# Shaping a nanobody against an archaeal 6-pyruvoyl tetrahydropterin synthase family protein

The target is a 6-pyruvoyl tetrahydropterin synthase family protein from a Thermoplasmatota archaeon, possibly a single domain of it. The site combines short strands, neighbouring loops and helices, with hydrophobic side chains set among charged ones.

Target sequence: MNSIRLELDGWEKSITFSACHILPGHEKCGRMHGHNYAIHLRIEGEPKGKGVVYDFVPIKTKLKEIAERFDHGVLIPAGSENVNIKEDEVLFEIEEDRYIFPKTDSIIMDLERTTAEYLAKYILEKIIEEMRFPDNIKAVEIGVDESRGQGAWARRELDE

Starting nanobody: QVQLVESGGRLVQTGGSLRLSCAASGDTSLVVAFGWFRQAPGKEREFVAAILRRTRKPYYADSVAGRFTISRDNAKNTVALQMNSLKPEDTAIYYCAALLQVGRSNIYDYWGQGTQVTVSS

A model of the two together, with the target as the first chain:
């Protein structure tokens, strides 16, 4: 059967956030820096009654909520060995350097790294867990750009 | 909705060991971490340990580090707290809790009813 692909472009739909992070072990990205991110969506499926594949409104709303949650924060990979989360602050240690962030500025994420690849997988998993997809939807993809034209994509096949 | 039920609290002697268990039910897909807290009479509830749902990285309060071990059994959807080298200061009601990540809030939204641990001298 032939599937139809639906797309949301995060840049064009303002599904964006500004955040900073540190990538341990990376030459340049190992220093504290930031990006303007965009979150993209692709949904693959077959049309159902009235010729509609999927209603974008709920998932677009969810993606904007996720982007807003991350916006103006420090992305903290809580699963990283470099991170220690305390009562009022987050400690990020890389070799001799210590970064201390207020917990209120920190976006605590249950992942090991904050690369575009990890962020895309993380957001995709959240969408799959938080939303329900009708049985005509075959796949869902999330893209995360660190700048226009540069990012990573994650895909989940929805069986049967 | 997440429901949490603790078990395993009892009377033990100083230096002894005890394993607490917390059974989680309902939709746990939104849970970021499972935690253990404790409250002694006349004191505020305090953090003991937590374990991340996805990465399984544990976190411990300084007062229990090296003595307590938190773990998770995915097959039974349970969270355990192994408590070794128990001291009278560990006497408290122990609560299991679940953290949902809601924006920048780090609020534990769901709590069990608690299980009593008493450490005798």
């Amino acid at each position: 059967m032939n599937s139809i692909r639906l797309e949301l472009d995060g840049w064009e739909k303002s599904i964006t956030f500004s955040a900073c992070h540190i990538l341990p072990g990376h030459e340049k990205c190992g220093r504290m820096h930031g990006h303007n991110y965009a979150i993209h969506l692709r949904i693959e499926g077959e049309p159902k009654g009235k010729g509609v594949v999927y209603d974008f409104v709920p998932i677009k709303t969810k993606l904007k909520e996720i982007a807003e949650r991350f916006d103006h924060g420090v992305l903290i990979p809580a699963g990283s060995e470099n991170v220690n989360i305390k009562e009022d602050e987050v400690l990020f240690e890389i070799e001799e350097d210590r970064y201390i962030f207020p917990k209120t500025d920190s976006i605590i994420m249950d992942l090991e790294r904050t690369t575009a690849e990890y962020l895309a997988k993380y957001i995709l998993e959240k969408i799959i867990e938080e939303m329900r997809f009708p049985d005509n939807i075959k796949a869902v993809e999330i893209g995360v750009d660190e700048s226009r034209g540069q990012g990573a994509w994650a895909r989940r096949e929805l069986d049967e | 909705q997440v429901q949490l039920v603790e078990s395993g609290g009892r009377l033990v002697q100083t230096g002894g060991s005890l394993r607490l268990s917390c059974a989680a039910s309902g939709d746990t897909s939104l849970v970021v971490a499972f935690g253990w807290f404790r409250q002694a009479p006349g004191k505020e509830r305090e953090f003991v340990a937590a374990i991340l749902r996805r990465t399984r990285k544990p976190y411990y309060a300084d007062s229990v580090a090296g003595r307590f071990t938190i773990s998770r059994d995915n097959a039974k959807n349970t969270v355990a707290l192994q408590m070794n080298s128990l001291k009278p200061e560990d006497t408290a009601i122990y609560y299991c809790a679940a953290l949902l990540q809601v924006g920048r809030s780090n609020i534990y939204d769901y709590w069990g009813q608690g299980t009593q641990v008493t450490v005798s001298s």

Residues are numbered sequentially along each chain, without an antibody numbering scheme. All structures and outcomes here are model predictions, and none has been checked by experiment.

At the start, the nanobody's CDR2 loop lies along the target's Ala78 to Ile85 segment and Asp110. CDR1 reaches the target's helical Glu129 and Glu130, while CDR3 meets its Asp71, His72, Ile107 and Tyr122. Each mutant is built on the best design so far, called the current lead, and compared with it.

## The CDR2 contact surface

The first substitution is R54D. Binder Arg54 makes a backbone hydrogen bond to target Asp110, rests against that residue and Tyr122, and forms a salt bridge with Glu125. The change is predicted to be helpful, and the mutant becomes the current lead. Asp54 keeps the backbone bond but loses the salt bridge and sits near the target's negative Asp110 and Glu129. These contacts do not explain the gain, though a short side chain may fit more easily.

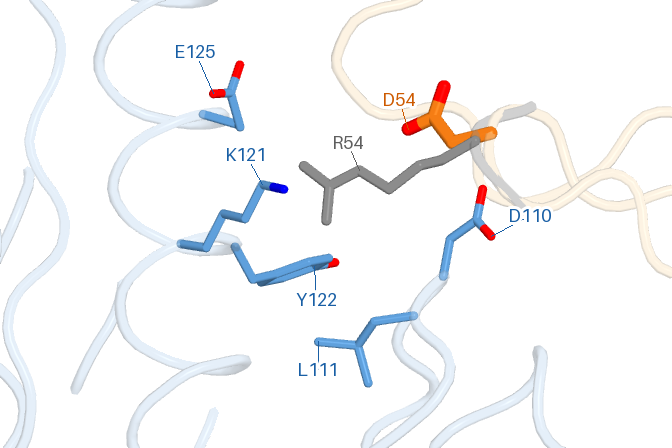
R54D near target Asp110, Tyr122 and Glu125, with the old side chain in gray, the new one in orange and target residues in blue. The close-ups each come from a single predicted structure, whose polar contacts are dashed; some don't hold up in repeat predictions, and the text doesn't count them.

Y59F removes a hydroxyl from CDR2. Binder Tyr59 hydrogen-bonds to the backbone of target Ala78 and lies against Asn84 and Ile85. This substitution is expected to help and is carried forward. Phe59 gives up the hydrogen bond and packs against all of those residues, while binder Val32 and Asn106 gain contacts with the target. A plain ring may settle better here, with no hydroxyl to strip of water and position.

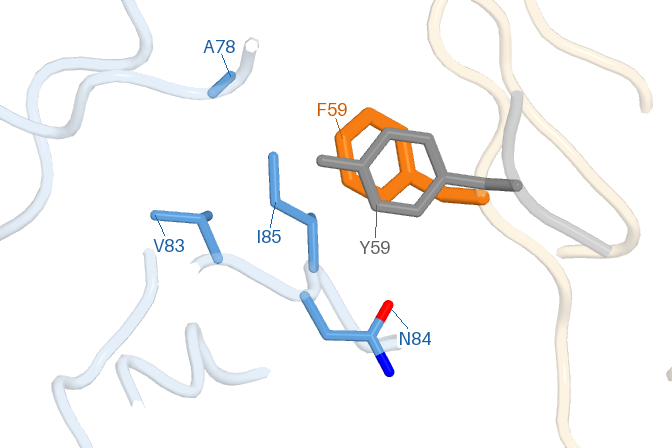
Y59F beside target Ala78, Val83, Asn84 and Ile85.

In L30N + D54Y, the residues replaced are Leu30 of CDR1, which grazes target Arg69 and Glu130, and Asp54, with its backbone bond to target Asp110. The pair is predicted to be harmful. Asn30 only brushes Glu130, while Tyr54 keeps the backbone bond and adds a hydrogen bond to target Glu129. Binder Val32 loses touch with target Ile108. Either substitution could be responsible.

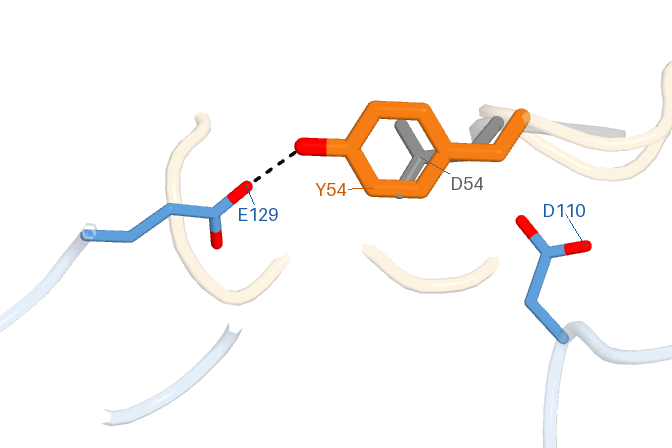
D54Y with target Asp110 and Glu129.

D54H changes position 54 alone, again replacing the backbone-bonded aspartate next to target Asp110. It is expected to hurt. His54 preserves the backbone bond, removes the like-charge pairing and hydrogen-bonds to target Glu129, all of which looks attractive. The contacts leave the result unexplained, but it fits a preference for aspartate over larger side chains.

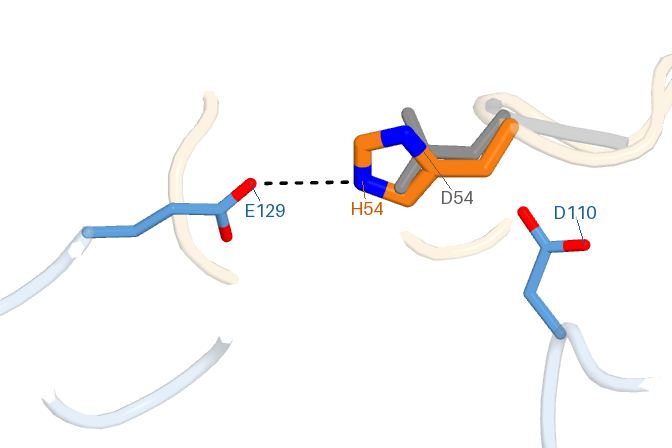
D54H with target Asp110 and Glu129.

## Around the target's Ile85 and Ile108

A33L + S105N alters a residue in CDR1 and another in CDR3, neither in steady contact with the target. Together they are predicted to be helpful, giving a new current lead. Leu33 reaches target Ile108, Asn105 lightly touches target Thr104, and binder Leu30 settles against target Glu130. Covering an isoleucine with a leucine is a plausible benefit, although the credit cannot be divided between the substitutions.

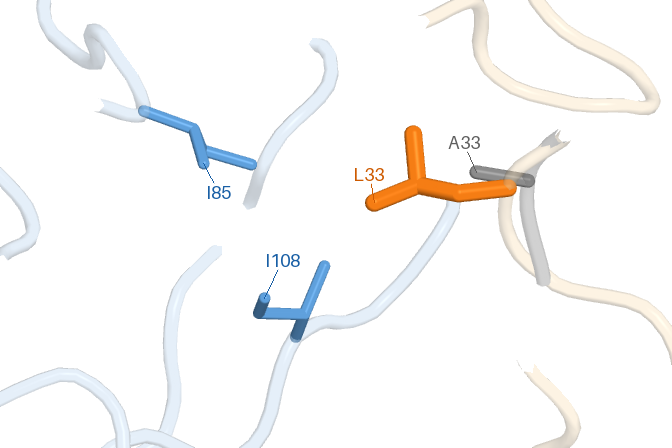
A33L near target Ile85 and Ile108.

F59Y returns the hydroxyl to the binder ring that sits against target Ala78, Asn84 and Ile85. The prediction is that this is harmful. Tyr59 recovers its hydrogen bond to the Ala78 backbone, but no longer packs on that residue, and binder Leu33 loses target Ile108. Snug nonpolar contact appears to be worth more here than the hydrogen bond.

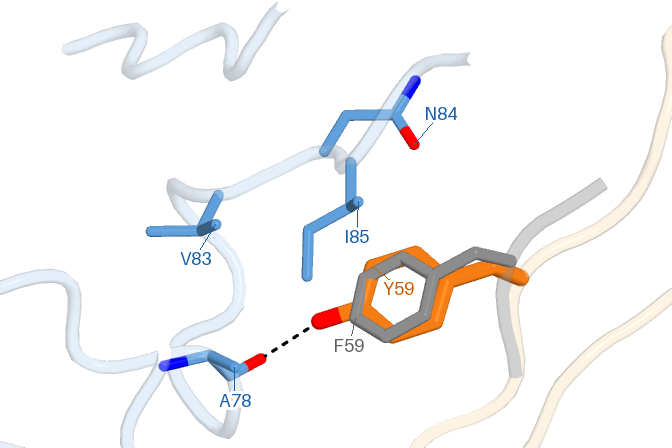
F59Y beside target Ala78, Val83, Asn84 and Ile85.

Next comes L30R + N105L + N106L. Binder Leu30 rests on target Glu130, Asn105 skims target Thr104, and Asn106 hydrogen-bonds to the backbone of target Lys103 and Ser106. The combination is expected to hurt. Arg30 forms salt bridges with target Glu65 and Glu130 but also approaches the positive Lys62 and Arg69. Leu105 has no lasting contact, and Leu106 meets target Ile108 as binder Leu33 loses it. Charge repulsion and the missing hydrogen bonds are both possible causes.

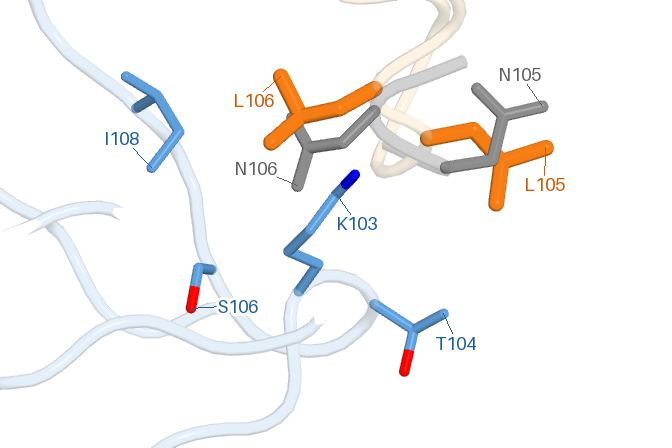
N105L and N106L near target Lys103, Thr104, Ser106 and Ile108.

L33Y puts an aromatic ring where the binder's leucine contacts target Ile108. This mutant is predicted to be harmful. Tyr33 hydrogen-bonds to target Lys103 instead, and binder Arg104 loses its bond to the backbone of target Asp71. The larger, more polar side chain probably fits this space less well.

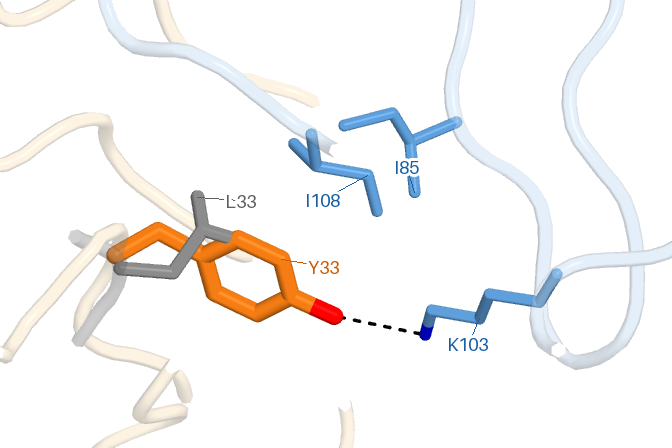
L33Y with target Ile85, Lys103 and Ile108.

## CDR3, CDR1 and the surface beside the target's helices

Q101L replaces a CDR3 glutamine that hydrogen-bonds to target Tyr122 and the Ile108 backbone, and through its own backbone to target Arg69. The substitution is predicted to be harmless, with no clear gain, so the current lead stays. Leu101 nestles against target Phe70, Tyr122 and Lys126, and binder Asp54 gains a salt bridge to Lys126. Hydrophobic packing seems roughly to repay the lost hydrogen bonds.

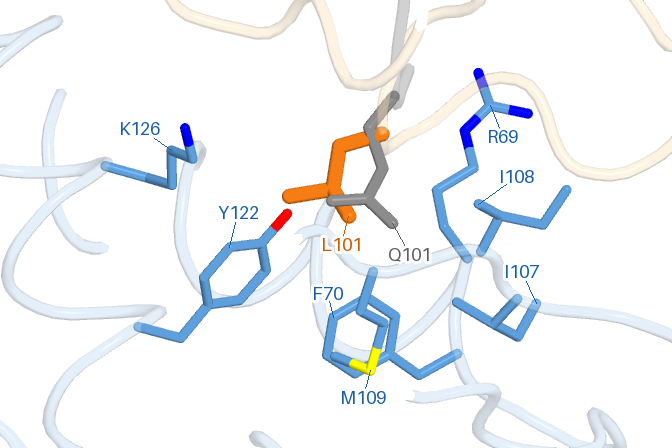
Q101L among target Arg69, Phe70, Ile108, Tyr122 and Lys126.

V102Y enlarges the neighbouring binder residue, which only grazes target Arg69. It is expected neither to help nor to hurt, and is not kept. Tyr102 spreads over target Ile66, Arg69 and Phe70, while binder Leu33 loses target Ile108. The changes may offset each other, and more contact alone does not make a better design.

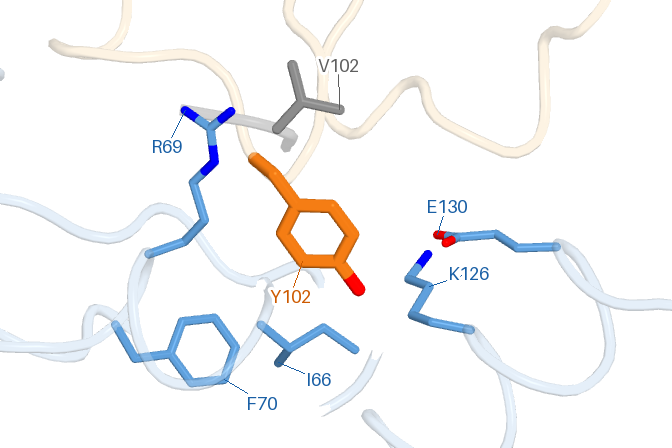
V102Y near target Ile66, Arg69 and Phe70.

With L33P, the CDR1 leucine touching target Ile108 becomes proline. This is predicted to be very harmful. Pro33 has no steady target contact, and the nanobody's pose shifts. Binder Val32 leaves target Ile108, and framework Phe47 leaves target Glu87. Proline restricts the backbone and lacks an amide hydrogen, so it may distort the structure supporting CDR1.

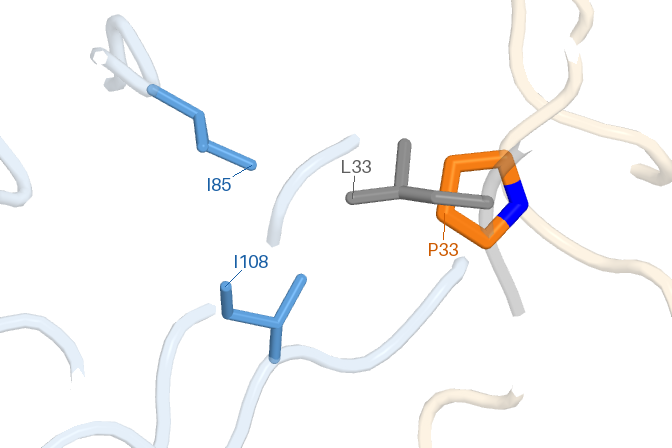
L33P near target Ile85 and Ile108.

L99M + V102T + D109Q changes peripheral CDR3 residues. Binder Leu99 brushes target Ile108, Val102 brushes target Arg69, and Asp109 has no steady partner. The set is expected to help and becomes the current lead. The new side chains make no more contact than the old ones, and binder Leu33 loses Ile108. However, binder Arg104 trades its bond to target Asp71 for contacts with Gly73 and Thr104. The benefit may be indirect, through the seating of CDR3, and cannot be assigned to any one substitution.

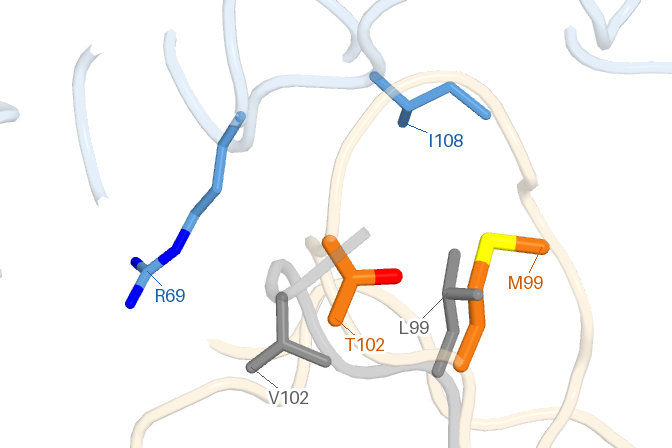
L99M and V102T with target Arg69 and Ile108.

## Polar anchors in CDR2 and CDR3

R53Y replaces a CDR2 arginine that makes a backbone bond to target Asp110 and a salt bridge with Glu129, close to the target's positive Lys126. The substitution is predicted to be harmful. Tyr53 retains only the backbone bond, and binder Arg104 loses its packing on target Gly73, Thr104 and Asp105. The salt bridge probably outweighs any repulsion from Lys126.

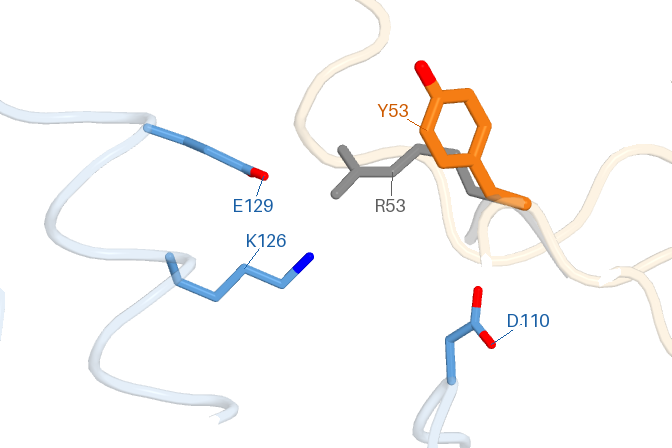
R53Y with target Asp110, Lys126 and Glu129.

F59Y + R104F acts on both CDR2 and CDR3. Binder Phe59 covers target Ala78, Asn84 and Ile85. Binder Arg104 hydrogen-bonds to the backbone of target His72 and Thr104, forms a salt bridge with Asp105, and lies against Gly73 and Ile107. The pair is expected to hurt. Tyr59 again bonds to Ala78, while Phe104 occupies the arginine's site without its polar interactions. That loss may matter, but F59Y is unfavorable by itself, so the cost of R104F is uncertain.

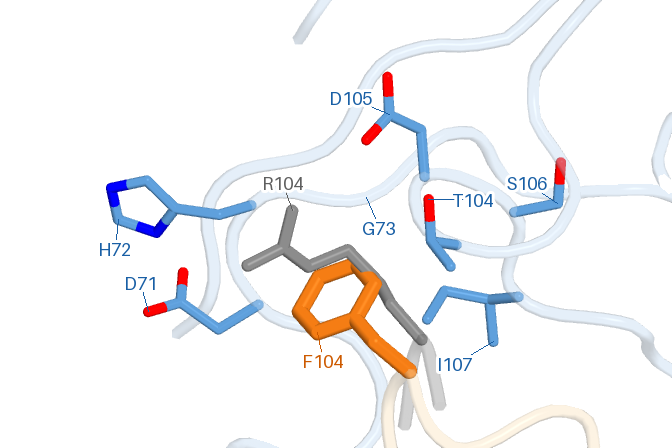
R104F among target His72, Gly73, Thr104, Asp105 and Ile107.

D54R + F59Y + M99E restores the starting residues at binder positions 54 and 59 and adds a charge to CDR3. Beforehand, Asp54 bonds through its backbone to target Asp110, Phe59 packs on the target's Ala78 to Ile85 patch, and Met99 skims target Ile108. This mutant is predicted to be strongly harmful. Arg54 adds a hydrogen bond to the Asp110 backbone, Tyr59 bonds to Ala78, and Glu99 pairs with target Lys103. Meanwhile, binder Arg104 loses its bonds to target His72 and Thr104. Undoing earlier gains probably contributes, and the effect of M99E cannot be separated out.

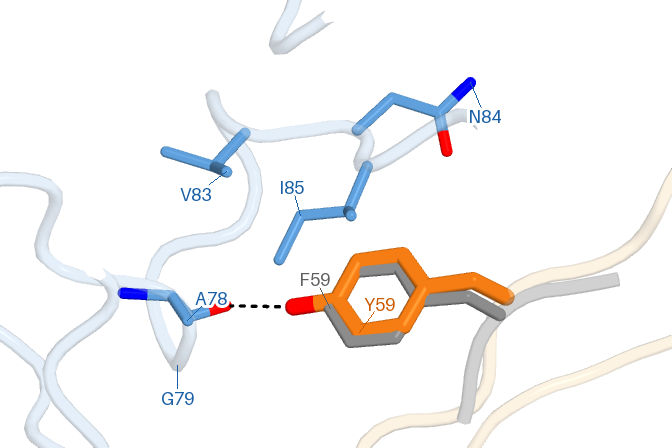
F59Y beside target Ala78, Gly79, Val83, Asn84 and Ile85.

N106V replaces the binder asparagine that hydrogen-bonds to the backbone of target Lys103 and Ser106 and rests on Ile108. It is expected to hurt. Val106 makes only glancing contact with these residues, and binder Arg104 loses its packing on target Gly73, Thr104 and Asp105. Valine, like the leucine tried earlier, has no side-chain hydrogen bonds to offer, which suggests that the asparagine's amide helps hold CDR3 in place.

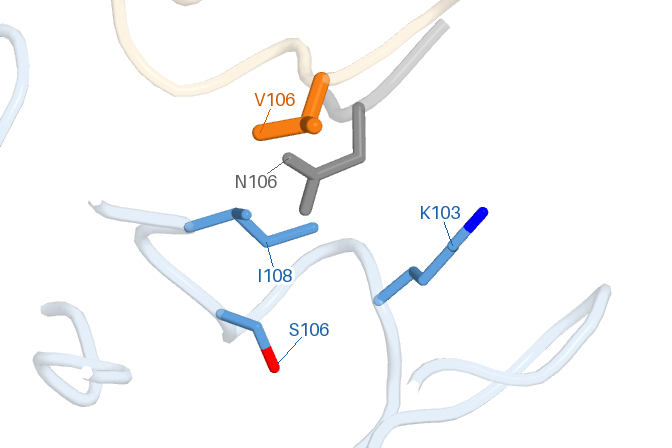
N106V with target Lys103, Ser106 and Ile108.

## What this target wants from a binder

The best design carries A33L + R54D + Y59F + L99M + V102T + S105N + D109Q. It is predicted to be far better than the starting nanobody, and its interface is modelled with confidence.

Final nanobody: QVQLVESGGRLVQTGGSLRLSCAASGDTSLVVLFGWFRQAPGKEREFVAAILRDTRKPFYADSVAGRFTISRDNAKNTVALQMNSLKPEDTAIYYCAAMLQTGRNNIYQYWGQGTQVTVSS

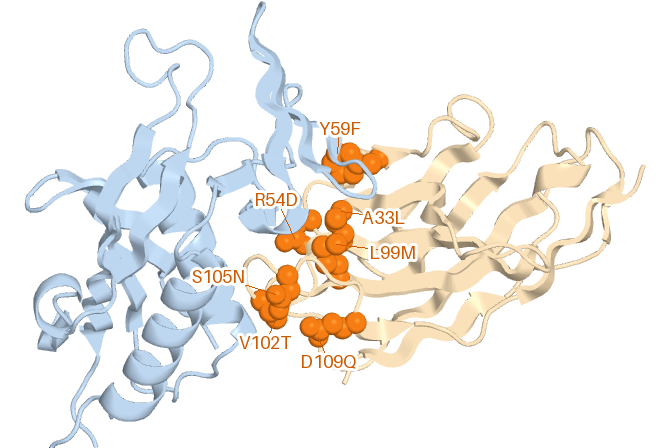
The whole final complex, with the target in pale blue, the binder in pale orange and side chains that differ from the start as orange spheres.

In CDR2, the predictions favor backbone hydrogen bonds from binder positions 53 to 55 to target Asp110, with arginine at 53 to pair with target Glu129 and a compact aspartate at 54. Position 59 does best with phenylalanine against target Ala78, Asn84 and Ile85. Binder Lys57, never varied, bonds to the backbone of the same target segment.

In CDR3, they favor asparagine at 106 to meet the backbone of target Lys103 and Ser106. Binder Arg104 is well connected to target His72, Thor104's helix and Asp105, although its contribution is not isolated. Position 101 accepts glutamine or leucine beside target Tyr122, and 102 tolerates a large ring. In CDR1, Val32 covers target Ile108, and leucine is preferred at 33 even though its own contact comes and goes.

The predictions argue against proline or tyrosine at binder position 33, tyrosine at 53 or 59, larger residues at 54 and nonpolar ones at 106. An added hydrogen bond or salt bridge is no guarantee of improvement here, and the favored designs preserve close packing and the existing bonds to the target's backbone.